Q: The target is a glutaredoxin domain-containing protein from a Bacteroidota bacterium: MDFTICISPTCPTCISTLQSLEEMNVRLTVRNIDKSEHSLCPSPIIPALYQGHNLIAYGNDIIKYFDS

The starting nanobody, numbered sequentially like the target, is: QVQLVESGGGPVEAGGSLRLSCAASGRTEKLPAMAWFRQAPGKEREFLSVLKLEDNKTSIADSVKGRFTMSRDPAKITVYLQMNGLKPEDTAVYYCAATTLILDGDDYDEGFFFDWGQGTQVTVSS

Computed backbone of the complex, before any changes:
């Protein structure tokens, strides 16, 4: 099951989170909230990690979720 | 990690054409997308074109639409940027980039690309 991360490119924390996840070889769909409908990324906090419609983590907790 | 090597840059007269190439190697299995960007002196890096490797769908920036075309070698992970009708304002370092992200919609920001080539200089004289 694929993960989707909701981000804005103008958010430095979002960009650094993408870089960290790439270094951990996490395969992601990226969704730009500046260009997407709010219903596709309902979280009030970004970056936000989803699996399907389920919010998995946001902010600094995203890295912790994948860190084994 | 994907290694990217651009080639095909150089000087060209206004109205001329160039074809840039970018060969990808390393971890290229199921690579989702490759793109071309450029950076003119004193300017921010500008998106030009993206190719999604799964379906070969391309998108191109409005600023170069009708003049630049992105394509790929069907047999290998090599992408091209065909540049026609070159103008002095096209003078820039041209970069190839690759991403492990699945790009949804029109999301072509440089921050979504993690592997970058060294760049190739294109200089268009009047």
């Amino acid at each position: 099951m694929d993960f989707t991360i909701c981000i804005s490119p103008t958010c430095p924390t979002c960009i650094s989170t993408l870089q960290s996840l790439e270094e951990m070889n996490v395969r992601l769909t990226v969704r730009n909230i500046d260009k997407s409908e709010h219903s596709l990324c309902p979280s009030p906090i970004i970056p936000a990690l989803y699996q399907g419609h389920n919010l998995i983590a946001y902010g600094n907790d995203i890295i912790k979720y994948f860190d084994s | 990690q994907v290694q990217l090597v651009e080639s095909g840059g150089g000087p060209v007269e206004a109205g001329g054409s160039l074809r840039l190439s970018c060969a990808a190697s390393g971890r290229t299995e199921k690579l989702p997308a490759m793109a071309w960007f450029r950076q003119a002196p004193g300017k921010e890096r500008e998106f030009l074109s993206v190719l999604k490797l799964e379906d070969n769908k391309t998108s191109i920036a409005d600023s170069v639409k009708g003049r630049f075309t992105m394509s790929r070698d069907p047999a290998k992970i090599t992408v091209y940027l065909q540049m026609n009708g070159l103008k002095p304002e096209d003078t820039a370092v041209y970069y190839c980039a690759a991403t492990t992200l699945i790009l949804d919609g029109d999301d072509y920001d440089e921050g979504f690309f993690f592997d970058w080539g060294q760049g190739t200089q294109v200089t268009v004289s009047s």

A: All structures here are models, so every effect on binding is a prediction rather than a measurement.

Q: Would binding improve with threonine in place of the binder's Ile102, asparagine in place of Asp109 and asparagine in place of Phe114?

A: No, it is a predicted setback. In the starting design, Ile102 pairs its backbone with target Leu28 and Val30, Asp109 rests against target Pro9, and Phe114 covers target Leu18, Gln19 and Glu22. The variant has no reliable pose. Losing the ring's nonpolar surface may matter, but no mutation is isolated.

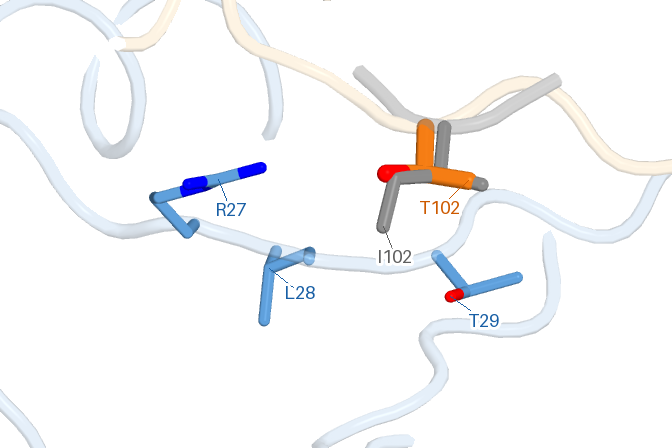
Threonine in place of Ile102 near target Arg27, Leu28 and Thr29, with the old side chain gray, the new one orange and target residues blue. Each close-up shows one of several predicted models, with close polar atoms joined by dashes; the discussion ignores those that don't recur across predictions.

Q: Is binding likely to suffer with tyrosine in place of the binder's Arg27, tyrosine in place of Gly111 and glutamate in place of Phe112?

A: Yes, it likely suffers. Binder Arg27, in CDR1, normally hydrogen-bonds to target Asn25. In CDR3, Gly111 grazes target Ile15 and Leu18, while Phe112 lies on target Ile7, Pro9, Leu18 and Val30. No dependable complex emerges; a charge on that greasy patch is one plausible cause.

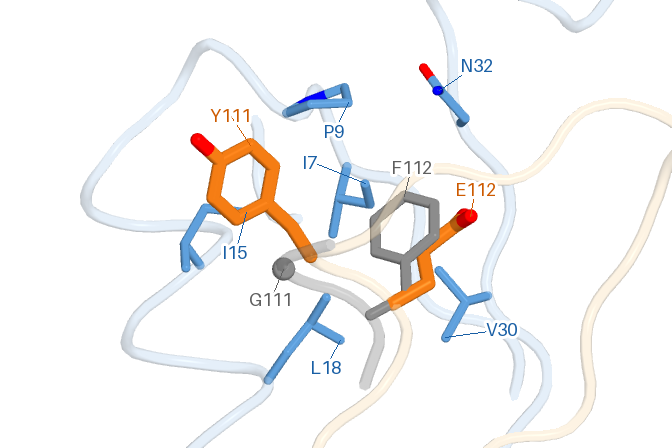
Glutamate in place of Phe112 and tyrosine in place of Gly111, near target Ile7, Pro9, Ile15, Leu18 and Val30.

Q: Should tryptophan in place of the binder's Asp104 go into affinity maturation?

A: No, it is predicted to undermine binding severely. Asp104 forms a salt bridge with target Arg31, and with tryptophan the binder's placement becomes uncertain. The bulky ring may fit poorly beside this target strand.

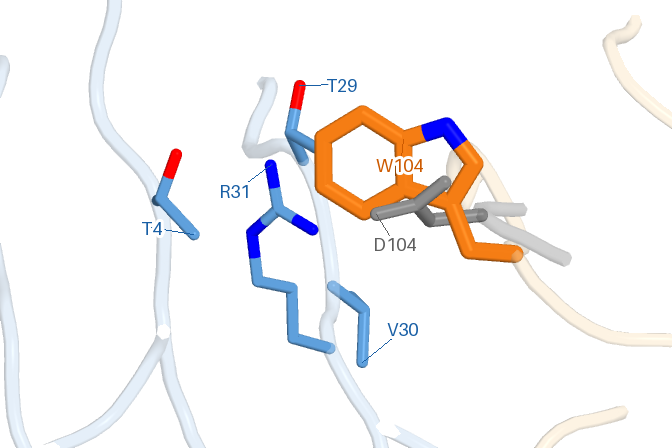
Tryptophan in place of Asp104, near target Thr29, Val30 and Arg31.

Q: Does the binder bind better with asparagine in place of its Pro32 and phenylalanine in place of Leu101?

A: Yes, better in the prediction, and this becomes the running best. Binder position 32 only brushes target Arg27 either way. Phe101 keeps leucine's contacts with target Leu18, Leu28 and Val30 and extends to Leu21 and Glu22, while binder Phe112 gains contact with target Asn32. The larger ring plausibly fills the space between helix and strand better, though the two mutations come together.

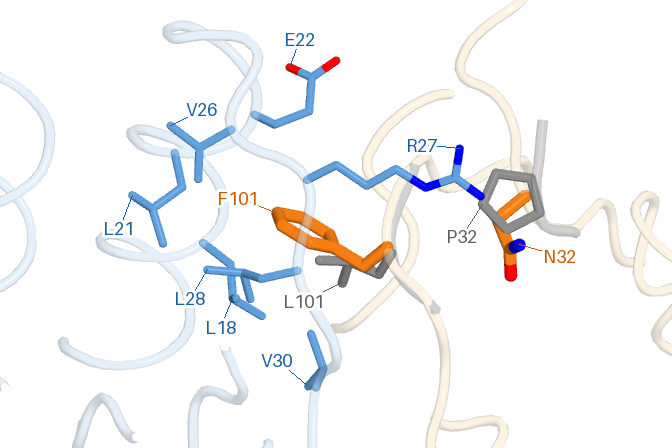
Phenylalanine in place of Leu101 and asparagine in place of Pro32, near target Leu18, Leu21, Glu22, Arg27 and Leu28.

Q: Would histidine in place of the binder's Phe101 improve on the running best?

A: No, it is a large predicted setback. Histidine hydrogen-bonds to the backbone of target Leu18 and Leu28, but loses packing against Glu22 and Leu28. Binder Thr100 and Ile102 pick up contacts too, yet these gains apparently cannot offset a polar ring in a hydrophobic pocket.

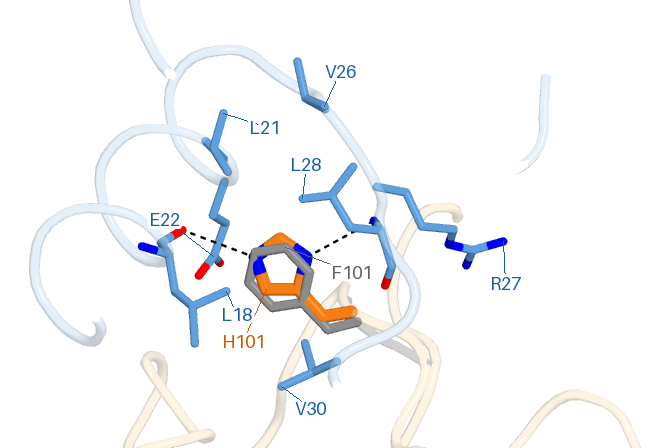
Histidine in place of Phe101, among target Leu18, Leu21, Glu22, Leu28 and Val30.

Q: Is tyrosine in place of the binder's Phe112 likely to hurt the interaction?

A: No, it should actually help, and it joins the running best. The ring leaves target Leu18 but stays on Ile7, Pro9 and Val30, and now hydrogen-bonds to target Asn32. Binder Asp107 also gains contact with target Lys35. Tyrosine seems suited to a nonpolar patch with a polar rim.

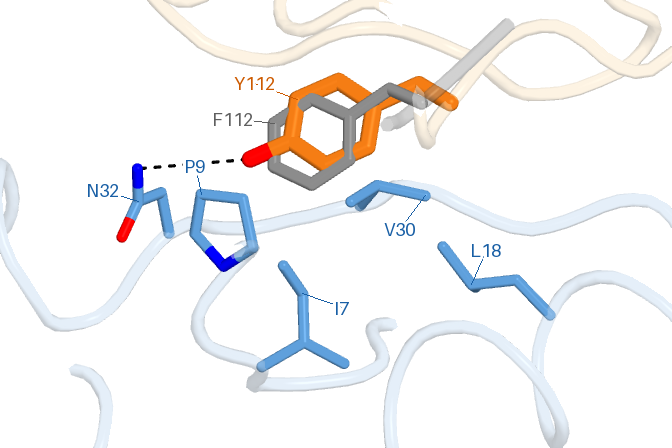
Tyrosine in place of Phe112, near target Ile7, Pro9, Val30 and Asn32.

Q: Should threonine in place of the binder's Lys30 go into affinity maturation?

A: It is optional; predicted binding seems unaffected, so the running best stands. This CDR1 position trades a hydrogen bond to target Asn25 for one from its backbone to target Arg27, apparently an even exchange.

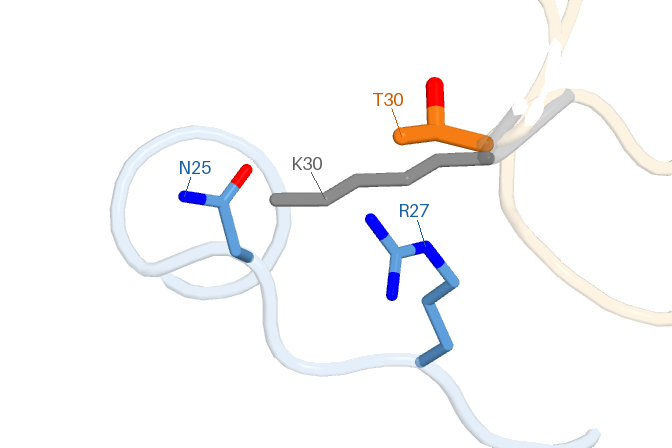
Threonine in place of Lys30, near target Asn25 and Arg27.

Q: Does the binder bind better with threonine in place of its Lys30 and leucine in place of Asp107?

A: No, worse in the prediction. Thr30 gives up the bond to target Asn25 and only skims target Arg27. Leucine packs against target Ile7, Val30 and Asn32, but forfeits aspartate's hydrogen bond to Asn32 and salt bridge with Lys35. Since Thr30 alone is neutral, those lost polar contacts are the likelier cause.

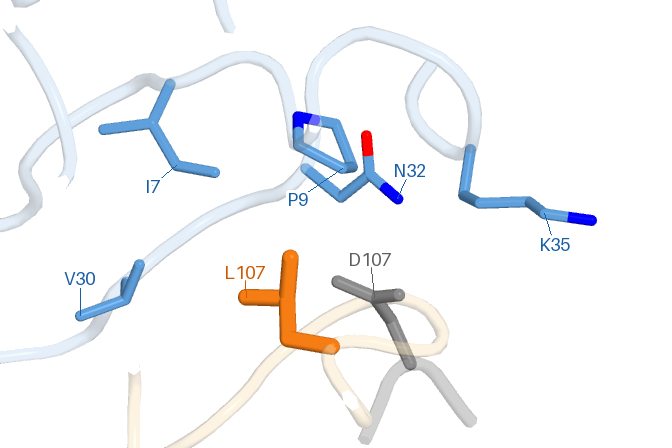
Leucine in place of Asp107, near target Ile7, Val30, Asn32 and Lys35.

Q: Would the running best improve with serine in place of its Asn32, serine in place of Asp109 and aspartate in place of Gly111?

A: No, it is a lateral change in the prediction, and none is kept. Ser32 still brushes target Arg27, Ser109 still rests on target Pro9, and Asp111 packs against target Ile15, which glycine only grazes. These positions appear tolerant.

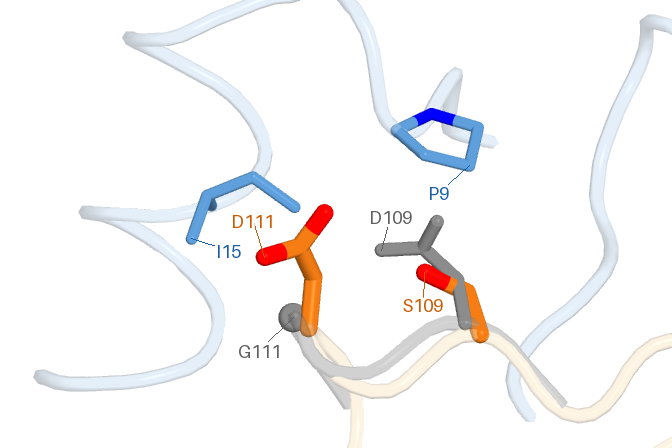
Aspartate in place of Gly111 and serine in place of Asp109, near target Pro9 and Ile15.

Q: Is binding likely to suffer with aspartate in place of the binder's Thr100, leucine in place of Phe101 and arginine in place of Tyr112?

A: Yes, it likely suffers greatly, and the pose is unresolved. Thr100 sits lightly against target Glu22 and Arg27, so aspartate might repel the glutamate. Both aromatic anchors also disappear, with arginine bringing charge to a largely nonpolar patch. Their separate costs are unknown.

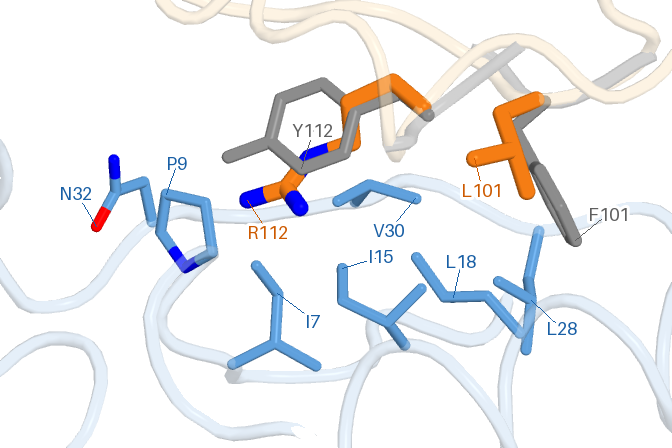
Leucine in place of Phe101 and arginine in place of Tyr112, overlaid on the earlier design's pose near target Ile7, Leu18, Val30 and Asn32.

Q: Should glycine in place of the binder's Asp104 go into affinity maturation?

A: It is optional; modelled binding barely moves, and the running best stays. Glycine loses the salt bridge with target Arg31 and packing on Thr29, and binder Asp107 loses its bridge to target Lys35. However, Gly104 keeps the backbone pairing with target Val30 and adds a backbone hydrogen bond to Arg31. The charge at 104 thus looks dispensable, suggesting that tryptophan's trouble is bulk.

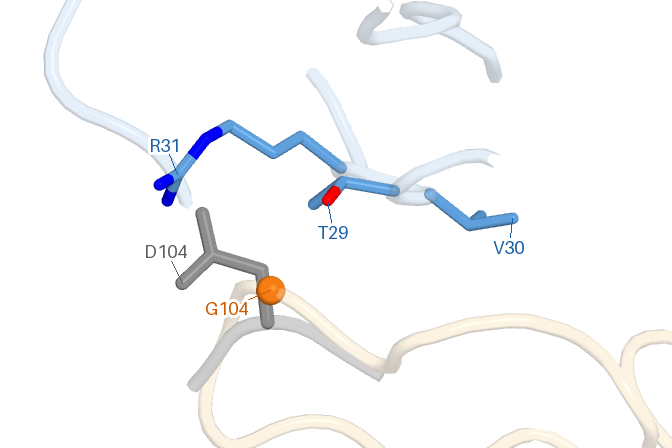
Glycine in place of Asp104, near target Thr29, Val30 and Arg31.

Q: Does the binder bind better with threonine in place of its Asn32, arginine in place of Phe101 and tyrosine in place of Phe114?

A: No, far worse in the prediction, with no trustworthy pose. Binder Asn32 has little contact to lose, whereas Phe101 and Phe114 both lie against the target helix at Leu18 and Glu22. Arginine among the pocket's leucines is the main suspect, given the histidine result, but the other mutations may contribute.

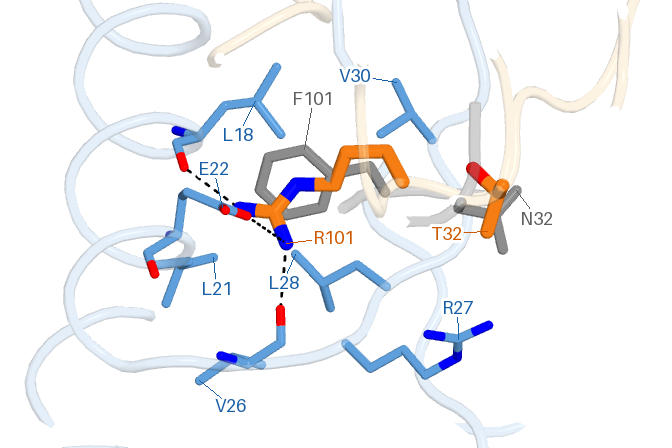
Arginine in place of Phe101 and threonine in place of Asn32, near target Leu18, Leu21, Arg27 and Leu28.

Q: Would the running best improve with threonine in place of its Lys30, valine in place of Phe101 and methionine in place of Tyr112?

A: No, it is a large predicted setback, and the binder finds no convincing placement. Thr30 is tolerated alone, which points toward the lost rings. Valine has less reach into the pocket, and methionine cannot reproduce tyrosine's hydrogen bond to target Asn32. Being hydrophobic is apparently not enough for this pair.

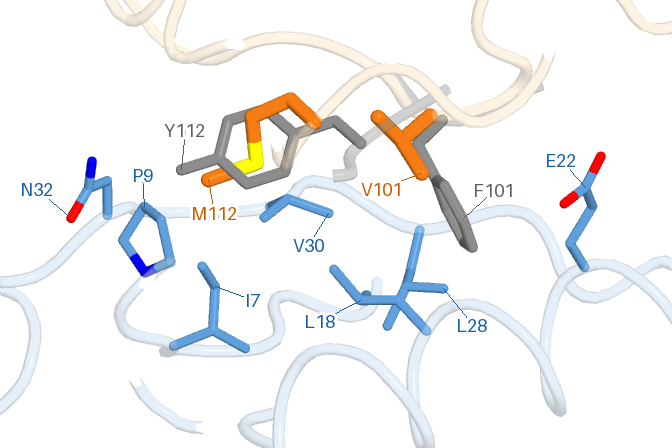
Methionine in place of Tyr112 and valine in place of Phe101, near target Ile7, Leu18, Leu28, Val30 and Asn32.

Q: Is binding likely to suffer with phenylalanine in place of the binder's Leu103 and histidine in place of Asp107?

A: Yes, it likely suffers badly. Leu103 just reaches target Val30, and phenylalanine adds only a faint contact with Thr29. His107 still lies against target Lys35, but without the salt bridge or the hydrogen bond to target Asn32. That loss probably contributes, though the larger ring at 103 may also cost something.

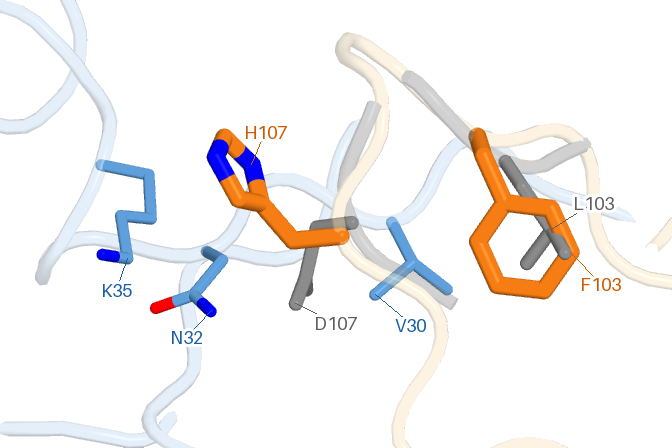
Histidine in place of Asp107 and phenylalanine in place of Leu103, near target Val30, Asn32 and Lys35.

Q: Should alanine in place of the binder's Asp107 go into affinity maturation?

A: No, it is predicted to undermine binding. Alanine loses target Asn32 and Lys35 and merely grazes Val30; extra packing of binder Asp104 on target Arg31 does not appear to compensate. This isolates the aspartate's value, which probably lies in an acid meeting both an amide and a lysine.

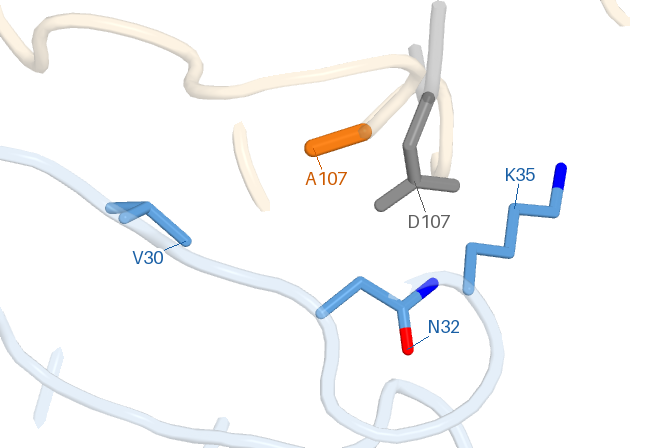
Alanine in place of Asp107, near target Val30, Asn32 and Lys35.

Q: Does the binder bind better with threonine in place of its Lys30, glutamate in place of Asp104 and lysine in place of Gly111?

A: Yes, better in the prediction, and all three enter the running best. Thr30 only skims target Asn25 and Arg27. Glu104 keeps the salt bridge with target Arg31 and also packs along it, though the backbone bond to Val30 drops out. Lys111 lies against target Ile15, while binder Thr100 and Phe114 gain packing on target Glu22 and Ile15, respectively. The longer side chains may help, but neither is tested alone.

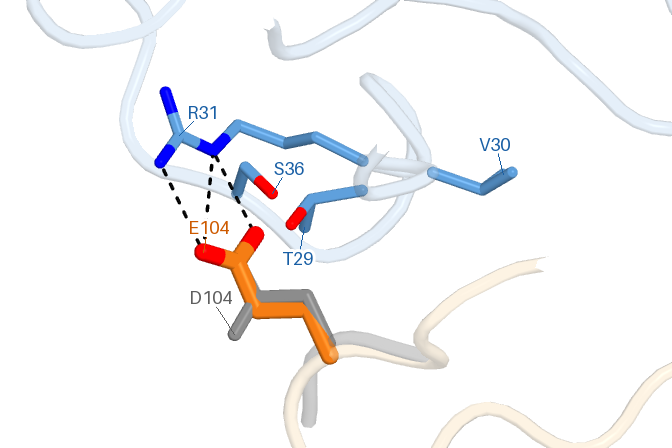
Glutamate in place of Asp104, near target Thr29, Val30 and Arg31.

Q: Would the running best improve with isoleucine in place of its Leu31 and threonine in place of Ile102?

A: No, the predicted change is lateral, so neither is kept. Binder position 31 has no lasting target contact either way. Thr102 preserves the backbone bonds to target Leu28 and Val30 and the packing on Thr29. Small gains at binder Leu103, Glu104 and Tyr112 bring no evident benefit. Position 102 seems to work mainly through its backbone, so the earlier setback involving Thr102 more likely stems from the accompanying mutations.

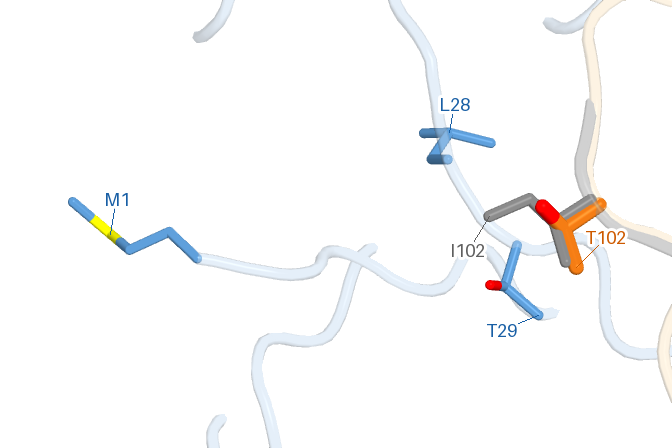
Threonine in place of Ile102, near target Leu28 and Thr29.

Q: Which design is best overall?

A: The one carrying Thr30, Asn32, Phe101, Glu104, Lys111 and Tyr112. It has a confidently modelled interface and is predicted to bind far better than the start: QVQLVESGGGPVEAGGSLRLSCAASGRTETLNAMAWFRQAPGKEREFLSVLKLEDNKTSIADSVKGRFTMSRDPAKITVYLQMNGLKPEDTAVYYCAATTFILEGDDYDEKYFFDWGQGTQVTVSS

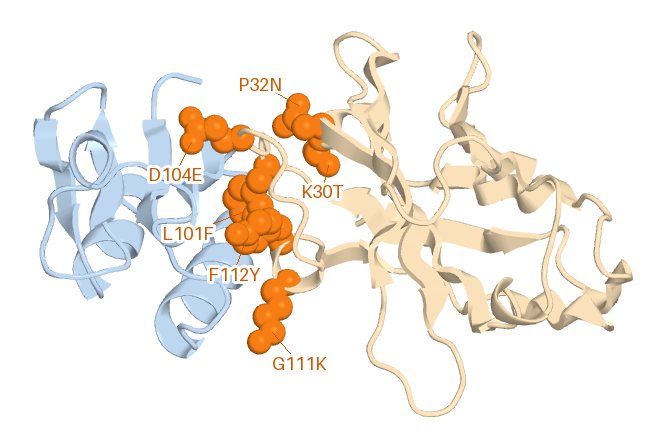
The final complex, with the target pale blue, the binder pale orange and side chains that differ from the start as orange spheres.

Q: What does this target want from a binder?

A: The predictions favor a CDR3 that pairs its backbone with target Leu28 and Val30 through position 102, where isoleucine or threonine serves. They favor phenylalanine at 101 in the leucine-rich pocket, tyrosine at 112 to cover target Ile7 and Val30 and bond to Asn32, and aspartate at 107 for target Asn32 and Lys35. The best design also has Phe114 along the helix, Glu104 beside target Arg31 and Lys111 on target Ile15, though their individual worth is less certain. Binder positions 30, 32 and 109 look permissive.

The predictions argue against a polar residue at 101, tryptophan at 104 and removing the acid at 107. On evidence from combined mutations only, they also disfavor charges at 101 or 112 and giving up both rings.